The target was a zinc finger domain-containing protein from Actinomycetes.

Target sequence: MNRVDIPEILELVGISATDIAITHWHTTIGHLGIATVREAIEIHQRANTFLPTAREILDIAADIHERDNPTLQPARRHAVMTAYTLTGSLNHACPRCGAKPGDTCTAVTGLEAHAPCVARLTRKTVAA

Starting binder: SPEDERDIRSLIILLQTLISLAPSPEFDRAIEAIKRASLAEQKRLAKELFKALRRAVMREARRNPSPGFTPESMSDYFDAWERDFDAVLAEM

A model of the two together, with the target as the first chain:
Amino acid sequence: MNRVDIPEILELVGISATDIAITHWHTTIGHLGIATVREAIEIHQRANTFLPTAREILDIAADIHERDNPTLQPARRHAVMTAYTLTGSLNHACPRCGAKPGDTCTAVTGLEAHAPCVARLTRKTVAA
Amino acid sequence: SPEDERDIRSLIILLQTLISLAPSPEFDRAIEAIKRASLAEQKRLAKELFKALRRAVMREARRNPSPGFTPESMSDYFDAWERDFDAVLAEM
């Protein structure tokens, strides 16, 4: 996000948008998307009665990123990608979860699945 | 049939992927036994291995949970995988 976006973020938090505060928050969270920062503030406000620091928002945003982009351990990621490669399952959409060609299967939550859908591997559904 | 052979190969690949969530030499040996078996035995052994893997992975998720790898989330994944796994076996 840009420096000009920081005053809106500070207003959501409840902090006065002084030049010092704008500079500090931009330096700490400026590399994040504004939607991610808004959600991080909402999470903090639901859990706490005190004002967040910029560092606390950065830490919550890292949790949101991990939720949205779960890091599989290297061996697990390799196994998943091997399954797609051996079956050619990335060449078509998943008939179960709706993942587009080129995209790996996802859970209802939007997280990357730990294995392809069976229906994608076989091109079959439950009620065939 | 060529379709059944492709389908069992795809199920074996799924099982191998699931092993990465709870690695064990026993599971590796089970995969090799399935690969050597007749199609009828492959169907039976693949279902047995799926059930054993479900138990082992659920145990791992309880012991060492992480985002997207929890008893709750893995139960949902396994229910979805099992439904289609069983449907494919039934069509063979």
């Amino acid at each position: 996000m840009n420096r000009v976006d920081i005053p809106e973020i500070l207003e959501l938090v409840g902090i006065s948008a002084t030049d010092i505060a704008i500079t500090h928050w931009h330096t700490t969270i400026g590399h994040l998307g504004i939607a991610t920062v808004r959600e991080a503030i909402e999470i903090h406000q639901r859990a706490n009665t005190f004002l967040p620091t910029a560092r606390e928002i950065l830490d919550i945003a890292a949790d949101i990123h991990e939720r949205d982009n779960p890091t599989l351990q290297p061996a697990r990621r390799h196994a998943v990608m091997t399954a797609y490669t051996l079956t050619g399952s990335l060449n078509h959409a998943c008939p179960r979860c709706g993942a587009k060609p080129g995209d790996t299967c996802t859970a209802v939550t939007g997280l990357e699945a730990h294995a392809p859908c069976v229906a994608r591997l076989t091109r079959k559904t439950v009620a065939a | 049939s060529p379709e059944d052979e492709r389908d069992i190969r795809s199920l074996i690949i799924l099982l191998q992927t699931l092993i990465s969530l709870a690695p064990s030499p026993e599971f590796d040996r089970a995969i090799e036994a399935i690969k050597r078996a007749s199609l009828a035995e492959q169907k039976r052994l693949a279902k047995e291995l799926f059930k054993a893997l479900r138990r082992a992975v659920m145990r791992e998720a309880r012991r060492n949970p992480s985002p997207g790898f929890t008893p709750e989330s893995m139960s949902d994944y396994f229910d979805a995988w099992e439904r289609d796994f069983d449907a494919v076996l039934a069509e063979m």

All structures and effects on binding described here were computed, and none was measured in an experiment.

The first variant, S20→W/L21→E/Y77→V in the binder, was expected to hurt binding. In helix 1, W20 reached the target's A75 and A79 as well as R76, and E21 formed a salt bridge with that arginine. In helix 4, however, tyrosine 77 had rested against the target's A107, A113 and H114, whereas valine only grazed A107 and V108. The binder's G68 also lost its backbone hydrogen bond to H114. These losses may have outweighed the gains, and the starting design remained the current lead.

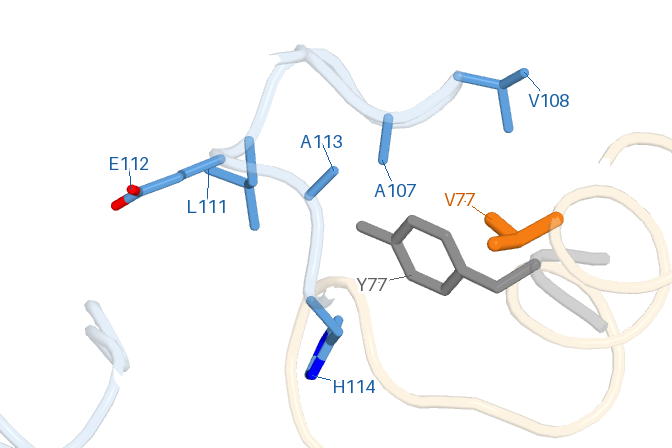
Y77→V near the target's A107, A113 and H114, with the old side chain gray, the new one orange and target residues blue. Dashes in these pictures mark polar contacts in a single prediction; the text follows the consensus of the predictions, so the two can differ.

S10→L/L14→F was expected to help, and it became the current lead. Both positions lay in helix 1. Serine 10 had hydrogen-bonded to the backbone of the target's L121; leucine instead settled against T87 and T122. Phenylalanine 14 kept the old contact with the target's L121 and added A115 and V118. The binder's R6 gained a hydrogen bond to the T122 backbone, while its W81 lost contact with P116 and V118. Fuller coverage of this largely nonpolar patch probably explained the gain, though neither edit was tried alone.

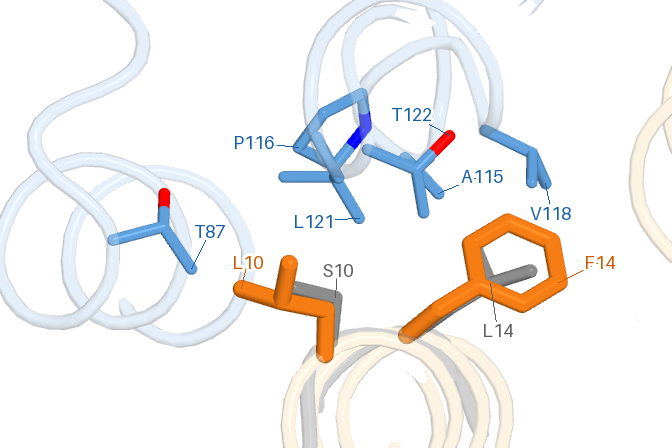
S10→L and L14→F beside the target's T87, A115, V118, L121 and T122.

L10→F/D84→S was expected to hurt badly, and no reliable bound arrangement emerged. In the current lead, L10 touched the target's T87 and T122, while D84, in helix 4, paired with the target's R96 and lay against V118. A ring may have crowded the first site, and serine could not supply a charge at the second.

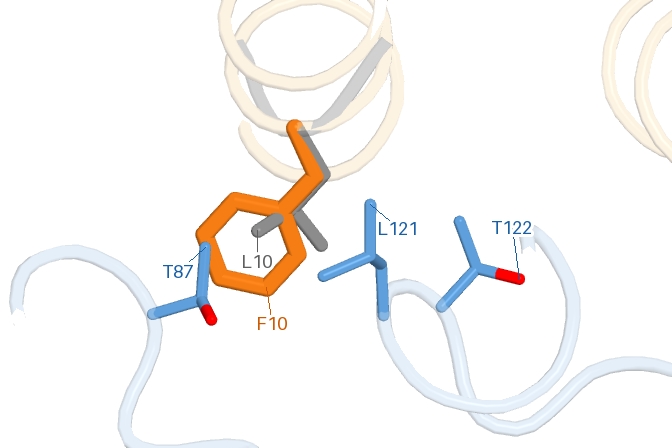
L10→F near the target's T87, L121 and T122, with the variant laid onto the earlier pose.

With A46→L/R83→K, binding was expected to stay about the same. Position 46, in helix 3, had no lasting contact with the target either way. In helix 4, arginine 83 had sat near the target's like-charged R96, and lysine lay against V126 instead. Any relief from repulsion brought no net gain, and the edits were not kept.

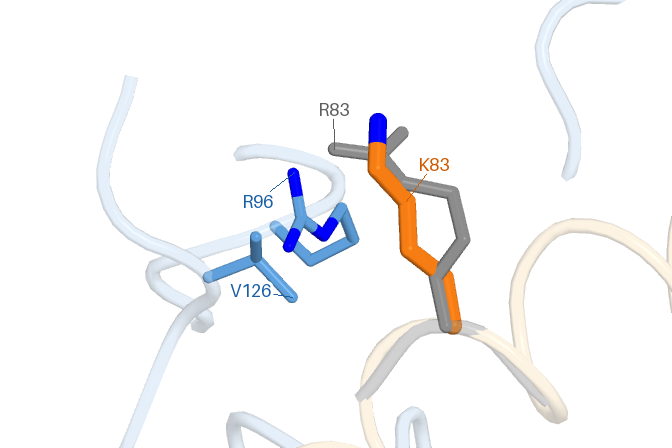
R83→K with the target's R96 and V126.

A large setback was predicted for E3→W/F69→D. Glutamate 3, in helix 1, had formed a salt bridge with the target's K124, and tryptophan found no steady partner. In the binder's loop, phenylalanine 69 had covered the target's R76 and H114; aspartate hydrogen-bonded to H114 but no longer touched R76. That bond apparently could not repay the loss of a charge pair and an aromatic surface.

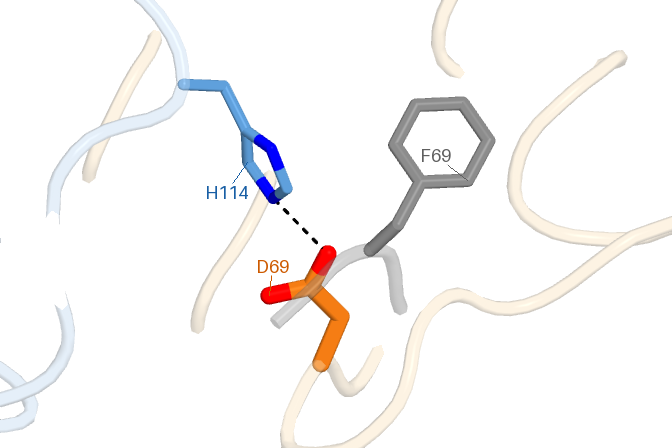
F69→D beside the target's H114, with the old binder laid onto the new pose.

D84→S/F85→Q, both in helix 4, was expected to hurt severely. The binder could not be placed with confidence, so there were no new contacts to inspect. Serine again removed the acid facing the target's R96. Phenylalanine 85 had only brushed the target's V118, although it may have supported the binder's own fold.

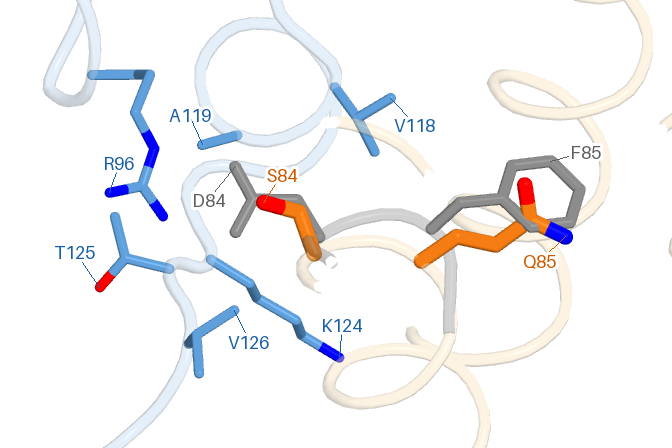
D84→S and F85→Q near the target's R96, V118 and A119, with the variant laid onto the earlier pose.

L18→D/Y77→F/D84→L was likewise expected to do great harm and yielded no trustworthy complex. Aspartate put a charge in helix 1 where leucine had lightly touched the target's A115. Phenylalanine removed the hydroxyl from the ring lying against the target's A107, A113 and H114, and leucine 84 could not pair with R96. Any of these could have contributed.

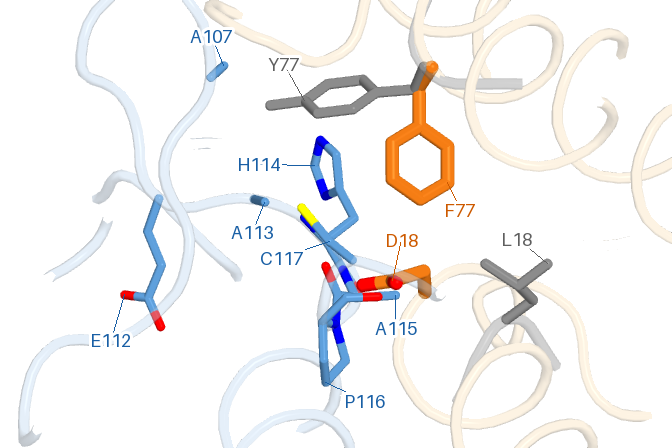
L18→D and Y77→F near the target's A107, A113, H114 and A115, with the variant laid onto the earlier pose.

L21→M/G68→N was expected neither to help nor to hurt. Methionine stayed against the target's H114 but gave up leucine's contact and backbone hydrogen bond with R76. In the loop, asparagine preserved glycine's backbone bond to the target's H114, touched L111 and hydrogen-bonded to the E112 backbone. Gains and losses may have cancelled, and the current lead stood.

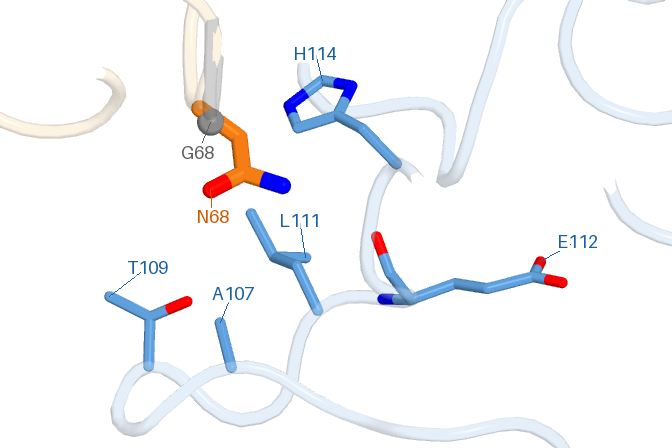
G68→N beside the target's L111, E112 and H114.

For F14→I/F69→W/D84→N, the prediction was a heavy loss of binding, with no dependable placement on the target. Isoleucine removed the ring that spanned the target's A115, V118 and L121, and tryptophan added bulk beside R76 and H114. Asparagine retained roughly the shape of aspartate 84 without its charge. Every variant with an uncharged residue there had lost its pose, suggesting that the acid mattered, although other edits always came along.

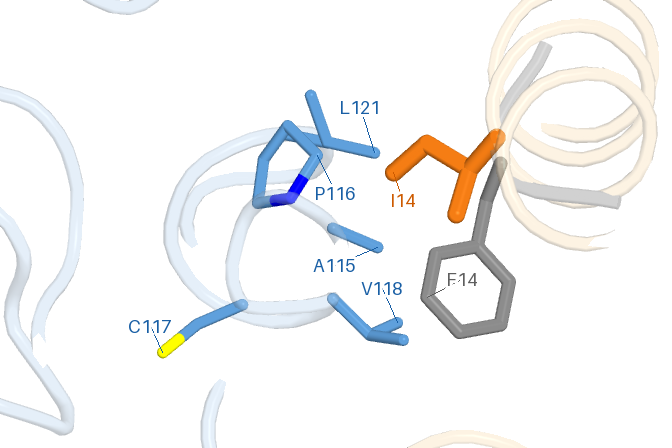
F14→I near the target's A115, V118 and L121, with the variant laid onto the earlier pose.

L10→K/L21→F was expected to hurt a great deal. Lysine hydrogen-bonded to the backbone of the target's L121 and touched L121 and T122, but left T87; the binder's R6 also lost its bond to T122. Phenylalanine 21 still lay against the target's R76 and H114, without the backbone hydrogen bond. A positive charge may have been unwelcome in the mostly nonpolar site around position 10, on a target already rich in basic residues.

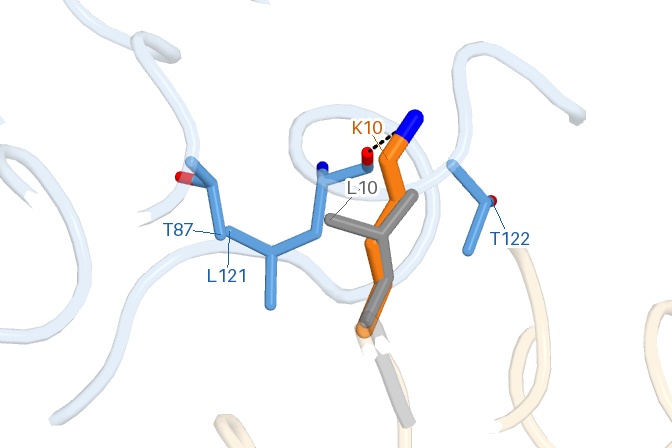
L10→K with the target's T87, L121 and T122.

The variant T17→A/S66→R was expected to hurt. Threonine 17, in helix 1, had fitted against the target's V80 and A115, whereas alanine hardly reached A83 and A115. Loop residue 66, previously free of steady contacts, now touched the target's P70 but brought a positive charge near R76. The binder's F14, F69 and W81 each lost a partner, though W81 regained V118. Looser packing and repulsion were both plausible causes.

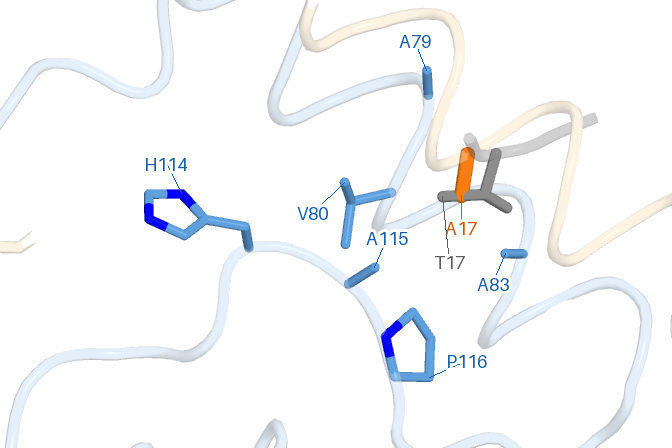
T17→A near the target's V80, A83 and A115.

Binding was also expected to suffer with L10→A/S20→T/E91→A. Alanine 10 touched the target's L121 and T122 but no longer T87, and the binder's R6 lost its hydrogen bond. Position 20 shifted from the target's R76 to A79, while alanine 91, at the end of helix 4, gave up a salt bridge with K124. The smaller side chain at position 10 may have left its site underfilled.

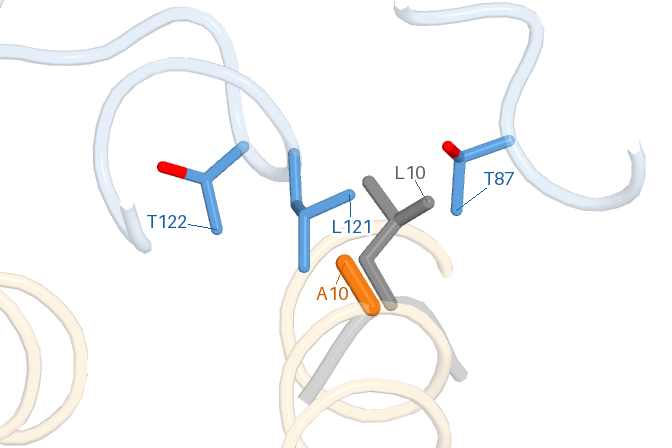
L10→A with the target's T87, L121 and T122.

L11→E/G68→S was expected to hurt sharply, leaving the binding mode unresolved. Leucine 11, in helix 1, had only skimmed the target's V118, so its contacts explained little; a charge there may have disturbed the binder's core. Serine could have altered the loop that bonded to the target's H114, but asparagine had been tolerated at 68, so glycine itself did not seem essential.

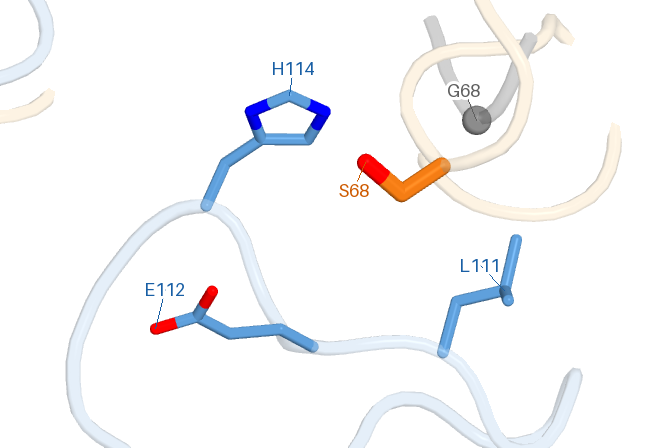
G68→S near the target's L111, E112 and H114, with the variant laid onto the earlier pose.

D7→G/R83→L was expected to hurt as well. Leucine 83 removed the like charge near the target's R96 and scarcely touched it. Glycine 7, however, lost the salt bridge to the target's K124, and the neighbouring binder residue R6 lost its bond to T122. Glycine also tends to loosen helices, so the cost more plausibly arose in helix 1.

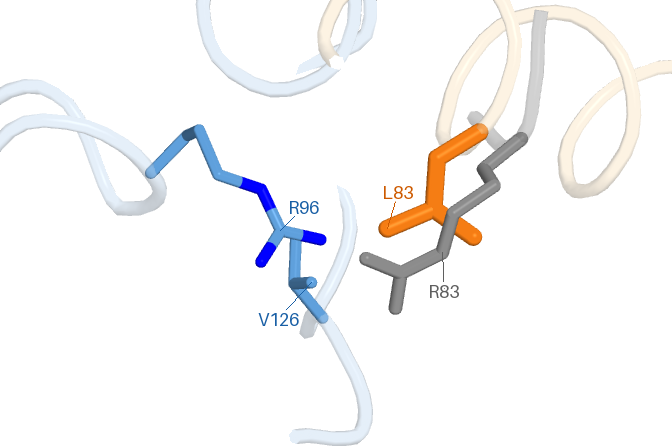
R83→L with the target's R96 and V126.

The edits L21→E/W81→Y/D84→E were expected to hurt considerably. Glutamate 21 paired with the target's R76 and hydrogen-bonded to H114. Glutamate 84 maintained the salt bridge to the target's R96 and added a bond to the A119 backbone. Yet where tryptophan 81 of helix 4 had covered the target's H114 and A115, tyrosine made only faint contact with A113. Losing the large ring was a likely cause, although both variants containing E21 had fared poorly.

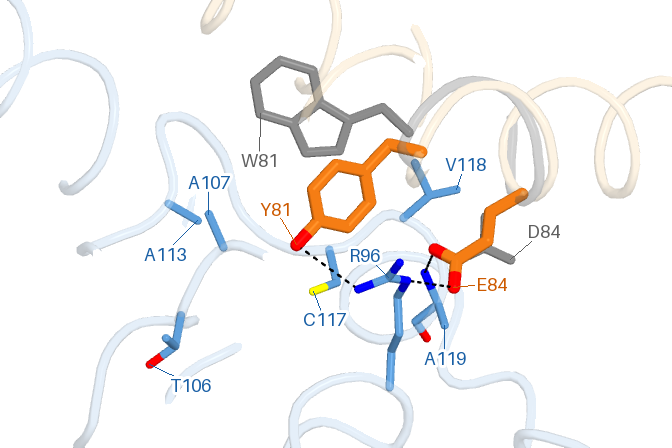
W81→Y and D84→E near the target's R96, A113, V118 and A119, with the old binder laid onto the new pose.

T17→V/Y77→Q/D84→E was expected to make little difference and was not carried forward. Valine, similar in shape to threonine, kept the contacts with the target's V80 and A115. Glutamine 77 stayed against the target's A107 and traded the ring's other contacts for hydrogen bonds to H114 and its backbone, while the binder's G68 lost its own bond there. Glutamate 84 lay against the target's R96 and V118 without a salt bridge, suggesting that this exact pairing was not indispensable.

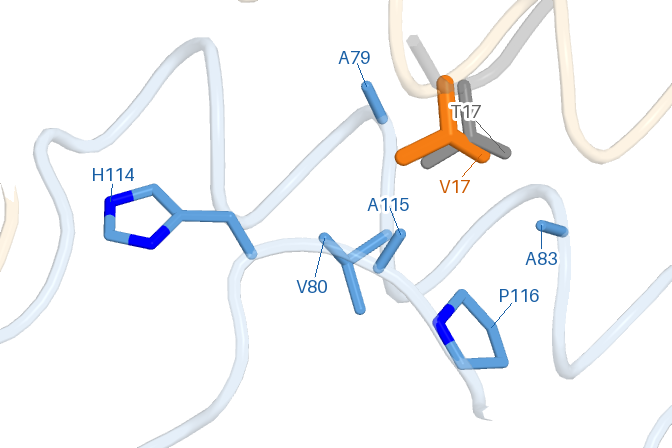
T17→V beside the target's V80 and A115.

A46→L/Y77→E/E91→S was expected to help greatly and became the current lead. Glutamate 77 lay against the target's A107 and H114 and, unlike tyrosine, hydrogen-bonded to both the histidine and its backbone. Leucine 46 remained away from the interface, and serine 91 gave up the salt bridge to the target's K124. The binder's S20 and G68 lost their contacts with R76 and H114, respectively. Glutamate 77 was the likeliest contributor, perhaps because a charged group accepts hydrogen bonds more strongly than glutamine does, but no variant isolated it.

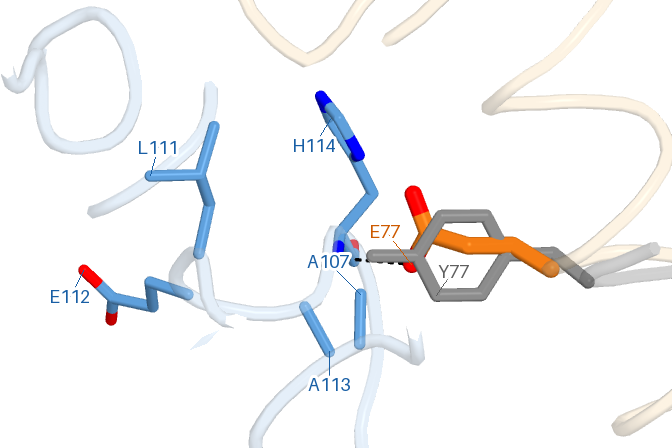
Y77→E beside the target's A107, A113 and H114.

That variant was the best design overall. It carried S10→L/L14→F/A46→L/Y77→E/E91→S, had a confidently modelled interface, and was expected to bind far better than the starting design.

Final binder: SPEDERDIRLLIIFLQTLISLAPSPEFDRAIEAIKRASLAEQKRLLKELFKALRRAVMREARRNPSPGFTPESMSDEFDAWERDFDAVLASM

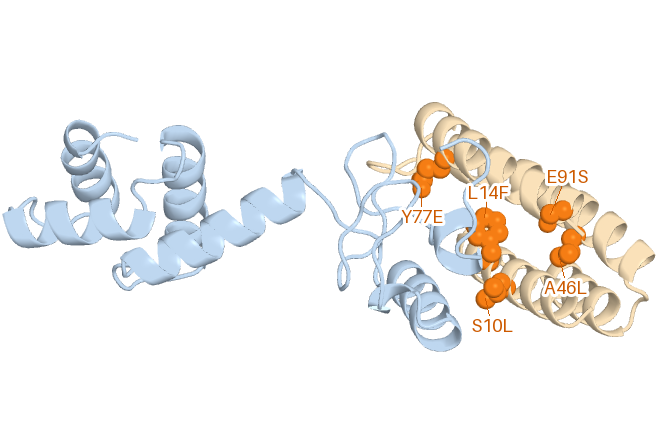
The whole final complex, with the target pale blue, the binder pale orange and side chains that differ from the start as orange spheres.

Taken together, the predictions favored a well-fitted nonpolar face on binder helix 1. L10 lay against the target's T87 and T122, I13 against A83, L86 and T87, and F14 across A115, V118 and L121, with threonine or valine at 17 reaching V80. Around the target's H114, they favored L21, F69, M74 and the large ring of W81, together with a hydrogen-bonding side chain at 77, where the best design had glutamate. They also favored acids at binder positions 3 and 7, facing the target's K124, and at 84, facing R96; the acid at 91 was dispensable.

Since edits always came in groups, the warnings were inferences too. The predictions argued against an uncharged residue at binder position 84, smaller side chains at 17 or 81, and alanine, lysine or phenylalanine at 10. They also disfavored new charges at the nonpolar positions 11, 18, 21 and 69, and an extra positive charge near the target's R76. Added polar contacts did not rescue variants that also gave up aromatic coverage at 69 or 81.